Side-chain replacements in a nanobody against an Acinetobacter DUF4325 protein

The starting design is a 121-residue nanobody that sits against the helices and one strand of its target, a DUF4325 domain-containing protein from Acinetobacter. All structures and binding effects here are computed, and only experiments could confirm them.

The target sequence is: MIKVFSLPYGDLASRTLAVPFRQMLETAFIEDKSSIIELDLKAVQSISESYADELFGILVKEFGVETVLDRMKIINADDYVLESIASVIDRRATNFC

The starting binder sequence is: EVQLVESGGGLVQPGGSLRLSCAASGFGFRIIYAAWYRQAPGKGRELVAGISSSGRTGYADSVKGRFTISRDNAKNTLYLQMNSLRPEDTAVYYCAALVRDLRTNTASYHWGQGTLVTVSS

Residues are numbered sequentially along each chain, without an antibody numbering scheme. The binder's CDR3 loop runs beside the target's strand, making backbone hydrogen bonds to target Ile74 and Asn76. Binder Ile32, Leu98 and Ala107 gather around target Leu82, while binder Arg30 and Arg100 pair with target Asp79. The framework takes part too, through binder Tyr37, Arg45, Leu47, Asp61 and Trp111. Each mutant is made from the running best, initially this design, and compared with it.

In this binder, R30S is predicted to leave binding about the same. Arg30 in CDR1 forms a salt bridge with target Asp79, whereas serine makes no lasting contact. The bridge seems dispensable, perhaps because binder Arg100 also pairs with that aspartate. The replacement is not kept.

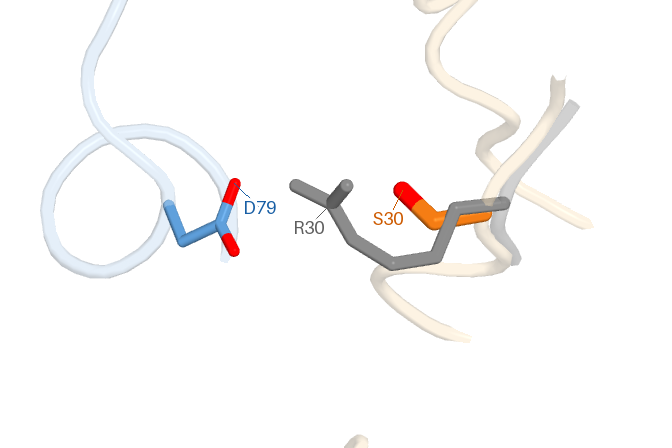
R30S is shown near target Asp79, with the old side chain in gray, the new one in orange and target residues in blue. These views use one predicted model apiece and draw its polar contacts as dashes; the text follows the consensus of the predictions, so the two can differ.

Should S52Y and L98V be made together, recognition of the target is expected to deteriorate sharply. Ser52 in CDR2 only grazes target Glu83, while tyrosine lies against Glu83 and Ser87. In CDR3, the shorter Val98 still touches target Leu82, but binder Tyr37 and Leu47 lose their packing against target Ala93. This suggests a shift in how the binder sits, though neither replacement can be singled out. Both are dropped.

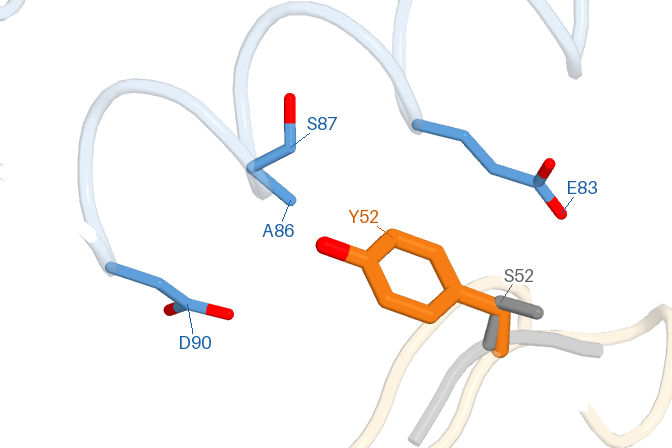
S52Y is shown with target Glu83, Ala86, Ser87 and Asp90.

Our model estimates that Y109H diminishes binding. Both rings at this CDR3 position rest on target Leu69, so the contacts alone do not explain the loss. Histidine is smaller and more polar, and may be a poorer partner for leucine. Tyrosine stays.

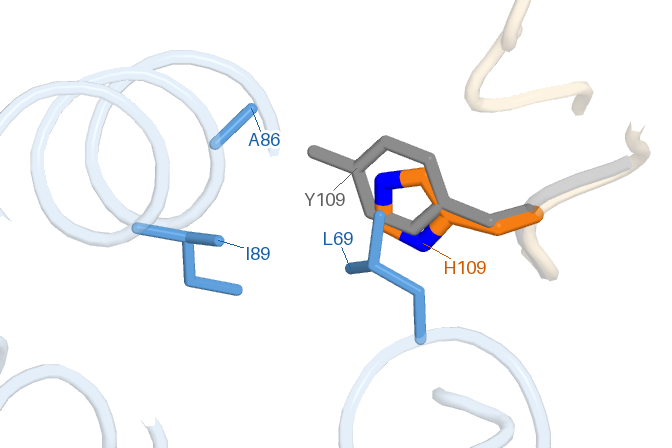
Y109H is shown with target Leu69, Ala86 and Ile89.

Carrying S52T, the binder is predicted to bind like the running best. Threonine adds a methyl group and turns a glancing contact with target Glu83 into packing. A little more contact with this charged side chain appears to be worth little, and serine is retained.

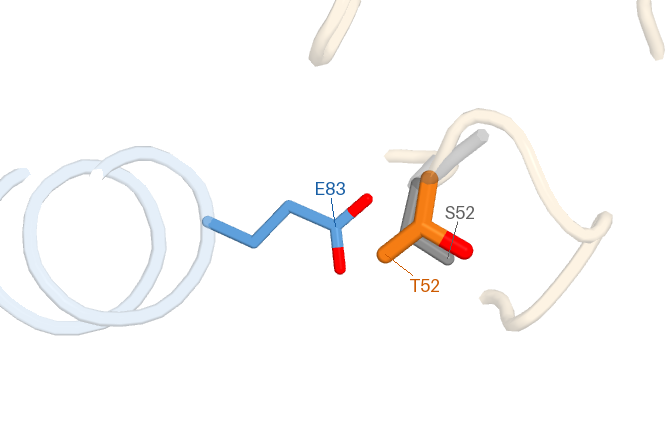
S52T is shown beside target Glu83.

Computed binding to the target after I32H and Y109V is greatly reduced. His32 in CDR1 keeps isoleucine's contact with target Leu82 and adds Asp79. Val109 still meets target Leu69, while binder Tyr37 loses target Ala93. A polar ring beside leucine, the smaller side chain at binder position 109, or both could be responsible. The pair is discarded.

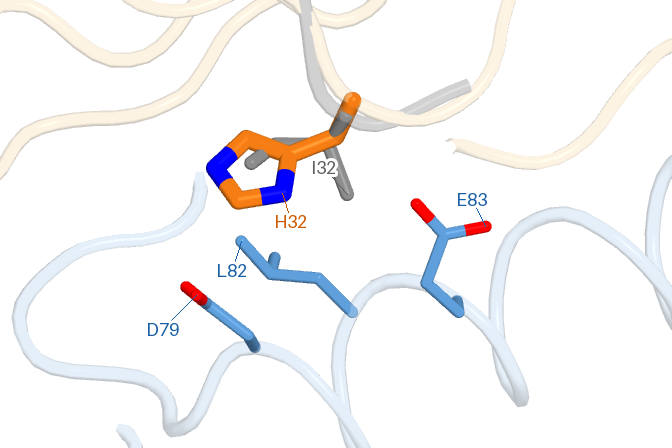
I32H is shown with target Asp79, Leu82 and Glu83.

The mutant with I32W and A107F may well bind far less tightly than the running best, according to the prediction. Binder Ile32 and Ala107 both touch target Leu82, and the alanine's backbone bonds to target Ile74. The mutant cannot be placed reliably, so its contacts are unknown. Large rings may overcrowd this spot, and neither is kept.

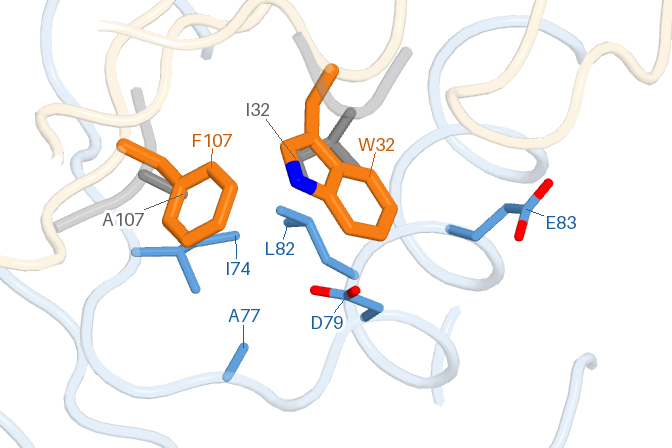
A107F and I32W are shown with target Ile74, Ala77, Asp79, Leu82 and Glu83.

In this binder, L98F strongly reduces predicted binding. Leu98 touches target Leu82, and phenylalanine extends that contact to Ile74 and Ala86. Touching more of the target need not mean fitting it better: the rigid ring may be awkward in a space that suits leucine. The starting design remains the running best.

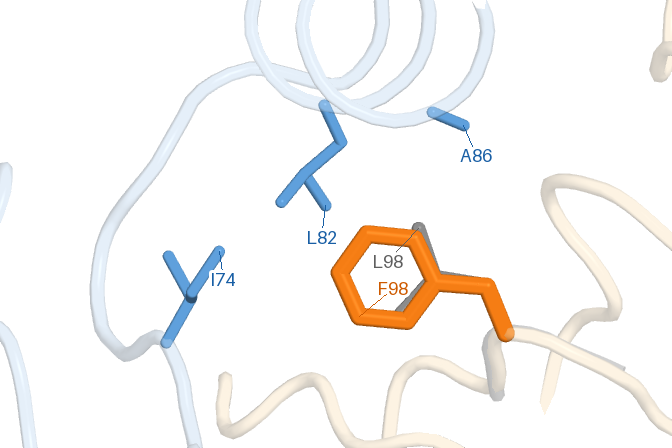
L98F is shown with target Ile74, Leu82 and Ala86.

Should Y109W be made, recognition of the target is expected to improve. Tyrosine rests only on target Leu69, whereas tryptophan also reaches Met72, Ile74, Ala86 and Ile89. Its broad indole ring probably covers this hydrophobic patch between helices and strand more fully, outweighing the loss of binder Ser108's contact with target Lys73. This mutant becomes the running best.

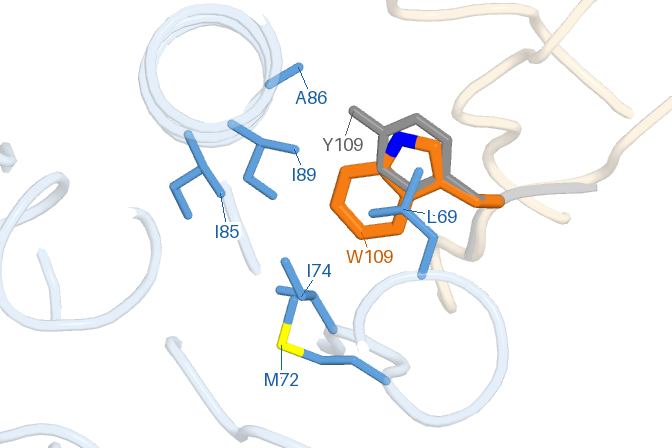
Y109W is shown with target Leu69, Met72, Ile74, Ile85, Ala86 and Ile89.

Our model estimates that L98F, now made alongside Trp109, diminishes binding. Phenylalanine keeps target Leu82 and adds Ala86, but binder Trp109 loses target Met72 and Ile74, and binder Leu47 loses its backbone hydrogen bond to target Ala93. The ring fares poorly in both backgrounds, which supports the idea that it is too bulky here. Leucine stays.

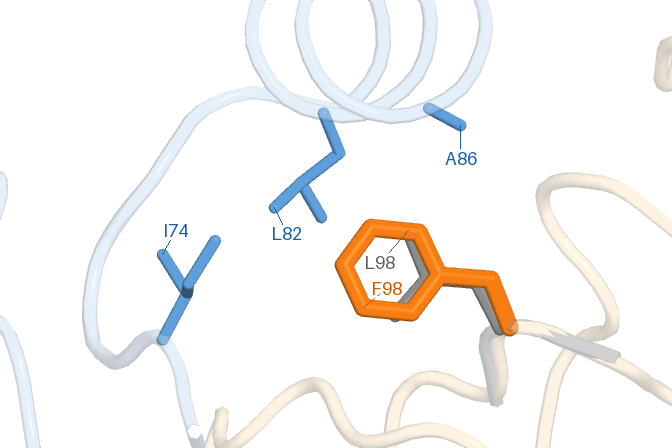
L98F is shown beside target Ile74, Leu82 and Ala86.

Carrying A107Y, the binder is predicted to bind much worse than the running best. Alanine lies against target Leu82 with its backbone bonded to target Ile74, and with tyrosine no dependable arrangement emerges. Both mutants with a ring here behave this way, suggesting that the close approach of the backbones leaves little room. Alanine is retained.

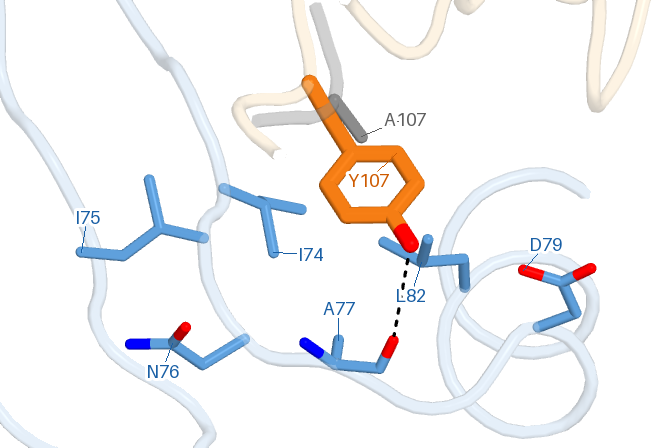
A107Y is shown with target Ile74, Ile75, Asn76, Ala77, Asp79 and Leu82.

Binding to the target after A35P is tentatively predicted to fall. Alanine and proline at this CDR1 position both merely brush target Asp90, so direct contacts offer no explanation. Proline restricts the backbone and removes an amide hydrogen, which may disturb the binder's own structure. Farther away, binder Trp109 loses target Met72. The replacement is dropped.

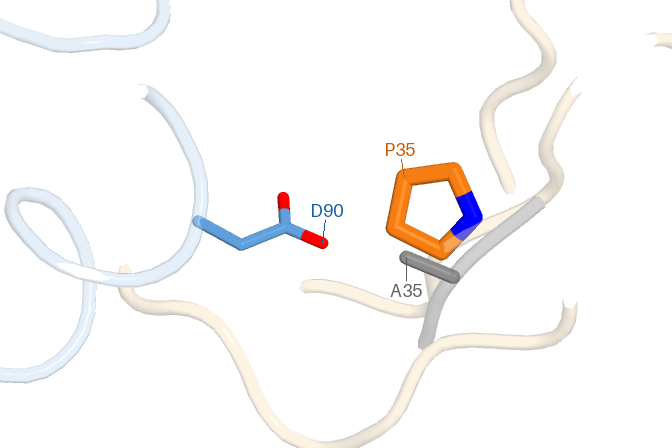
A35P is shown near target Asp90.

Taken together, G58R and T106V may well make the binder hold more tightly than the running best, by the model's estimate. Gly58 in CDR2 has no stable contact, while arginine hydrogen-bonds to target Ser87 and lies along Asp90 and Arg91, despite the latter's like charge. Binder Arg56 also gains a salt bridge to target Glu83. In CDR3, Val106 keeps threonine's contacts with target Lys73 and Ile75 but offers a more hydrophobic surface. Either replacement could supply the gain, and both are carried forward.

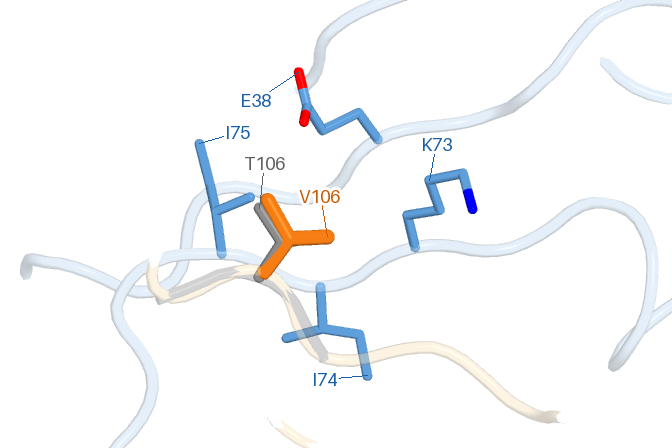
T106V is shown with target Glu38, Lys73, Ile74 and Ile75.

In this binder, S108E does not appreciably alter modelled binding. Ser108 in CDR3 touches target Lys73 in the current running best, and glutamate adds a salt bridge to it. Meanwhile, the bridge from binder Arg56 to target Glu83 disappears. The changes may cancel, or the new pair may barely repay the cost of shedding water. Serine stays.

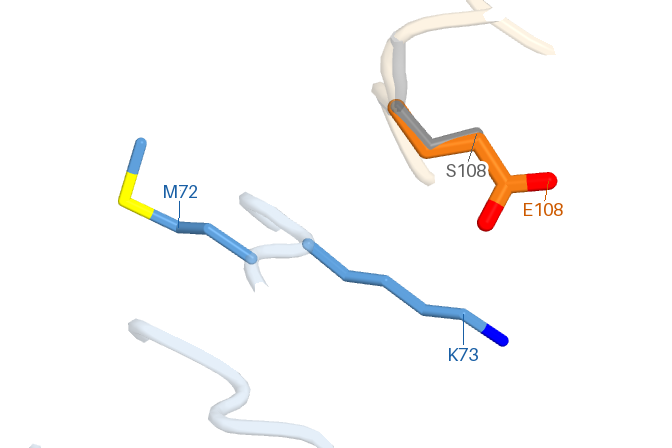
S108E is shown with target Met72 and Lys73.

Should R100L and V106F be made, recognition of the target is expected to continue much as before. Leu100 in CDR3 gives up arginine's salt bridge to target Asp79 and its hydrogen bond to the backbone of target Ala77. Phe106 keeps target Lys73 and Ile75 and adds Glu38, and binder Asn105 regains a backbone bond to target Asn76. Gains may offset losses, or both positions may be tolerant. Neither replacement is adopted.

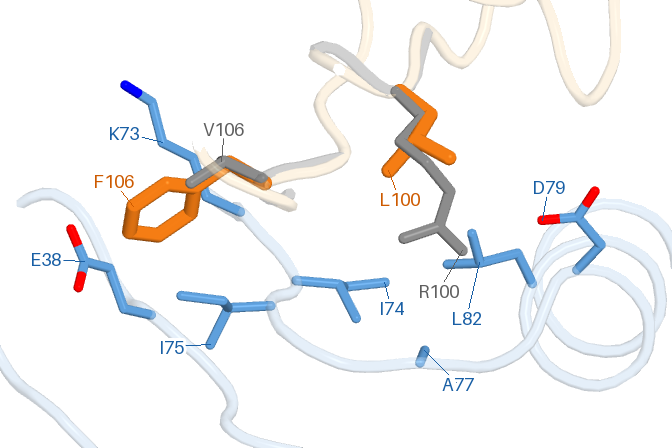
V106F and R100L are shown with target Glu38, Lys73, Ile75, Ala77 and Asp79.

Our model estimates that R58G with W109Y diminishes binding. These reversions leave Val106 as the only difference from the start. Glycine gives up target Ser87, Asp90 and Arg91, while tyrosine keeps target Leu69 but loses Ala86. Binder Arg58 and Trp109 therefore appear useful as a pair, although this mutant does not separate their shares. Both remain.

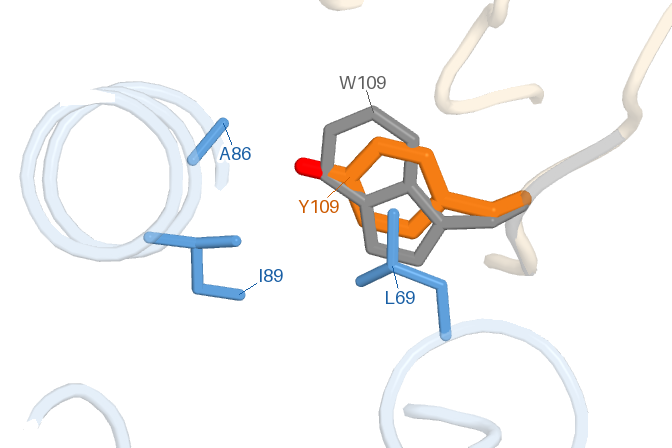
W109Y is shown with target Leu69, Ala86 and Ile89.

Carrying R100N and W109M, the binder is computed to bind far worse than the running best. Asn100 touches target Leu82 in place of arginine's bonds to Ala77 and Asp79, and Met109 holds target Leu69 without Ala86. New contacts form, including a salt bridge from binder Arg58 to target Asp90, but framework Tyr37 and Leu47 lose contacts along that helix. Since an earlier mutant tolerates losing Arg100, suspicion falls on the missing indole, though asparagine could also be at fault. The pair is discarded.

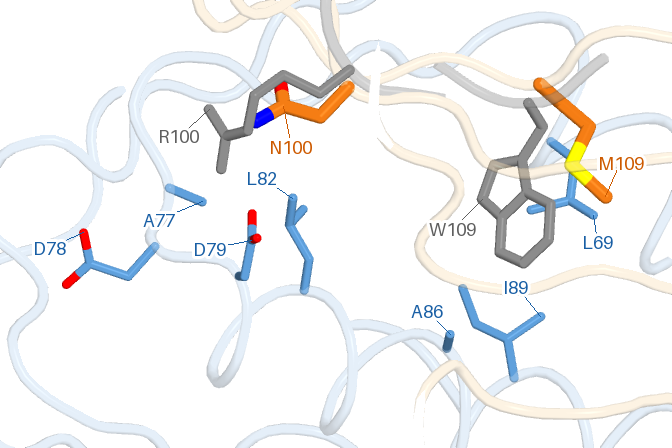
W109M and R100N are shown with target Leu69, Ala77, Asp79, Leu82, Ala86 and Ile89.

Binding to the target after Y33I is reduced, as a tentative prediction. Tyr33 in CDR1 lies against target Ala86 and Asp90 and hydrogen-bonds to the aspartate. Isoleucine keeps only Ala86, and binder Arg56 loses its bridge to target Glu83. A purely hydrophobic side chain probably serves this acidic stretch poorly, and it is not kept.

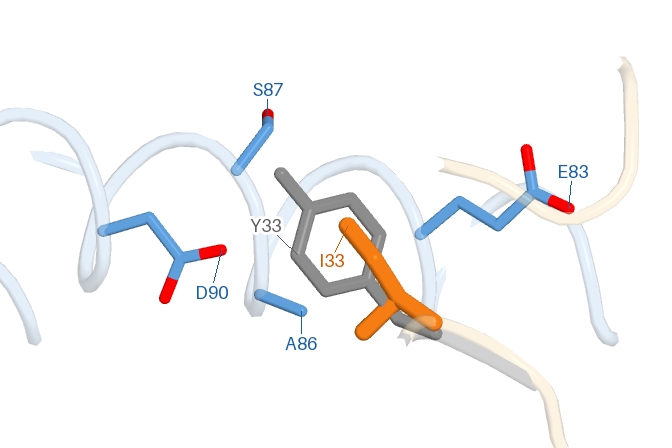
Y33I is shown with target Glu83, Ala86, Ser87 and Asp90.

Taken alone, the Y33H mutant may well bind more tightly than the running best, according to the model. Histidine preserves tyrosine's contacts with target Ala86 and Asp90 and hydrogen-bonds to both Glu83 and Asp90. Its ring nitrogens seem well placed to link these carboxylates on the same helix face. That apparently outweighs the contacts lost by binder Tyr37, Arg56 and Trp109, with target Asp90, Glu83 and Ala86 respectively. This mutant becomes the running best.

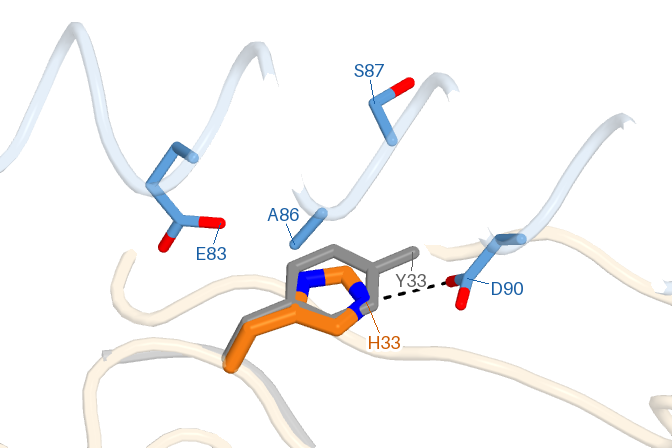
Y33H is shown with target Glu83, Ala86, Ser87 and Asp90.

In this binder, R30E leaves predicted binding essentially unchanged. The salt bridge to target Asp79 gives way to neighboring negative charges, with no evident penalty. Together with R30S, this suggests that binder position 30 contributes little, perhaps because water screens its charge. Arginine stays.

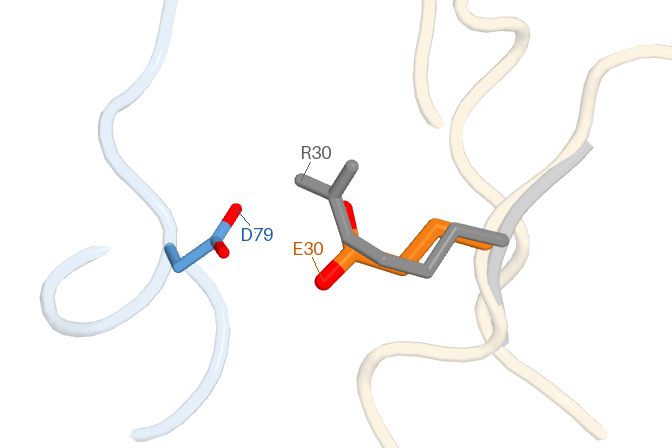
R30E is shown near target Asp79.

The best design overall carries Y33H, G58R, T106V and Y109W. It is predicted to bind far better than the starting design, and its interface is modelled with confidence.

Its sequence is: EVQLVESGGGLVQPGGSLRLSCAASGFGFRIIHAAWYRQAPGKGRELVAGISSSGRTRYADSVKGRFTISRDNAKNTLYLQMNSLRPEDTAVYYCAALVRDLRTNVASWHWGQGTLVTVSS

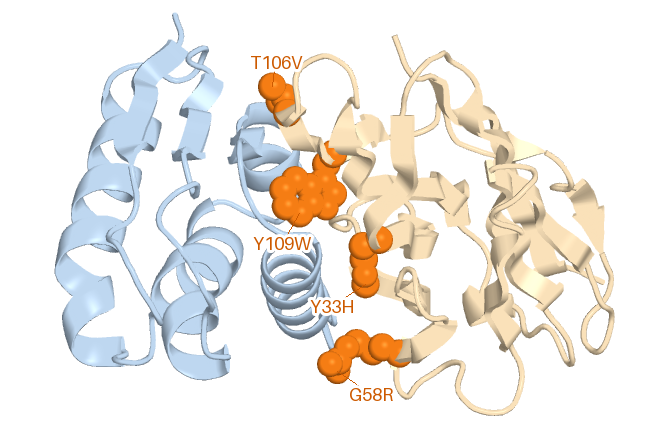
The final complex is shown with the target in pale blue, the binder in pale orange and the side chains that differ from the start as orange spheres.

Against this target, the predictions favor a broad hydrophobic ring at binder position 109, where tryptophan covers target Leu69, Met72, Ile74 and Ile89. At binder position 33 they favor a hydrogen-bonding ring, with histidine reaching both target Glu83 and Asp90. Binder Arg58 along the helix and Val106 against the strand are favored together, their separate worth unresolved.

Around target Leu82, the predictions favor keeping the binder's modest aliphatic side chains, Ile32, Leu98 and Ala107, along with the backbone bond to target Ile74. Salt bridges from binder positions 30 and 108 make little computed difference. The changes to avoid, on these predictions, are aromatic rings at binder positions 98 and 107, proline at 35, a side chain that cannot hydrogen-bond at 33, and a smaller one than tryptophan at 109.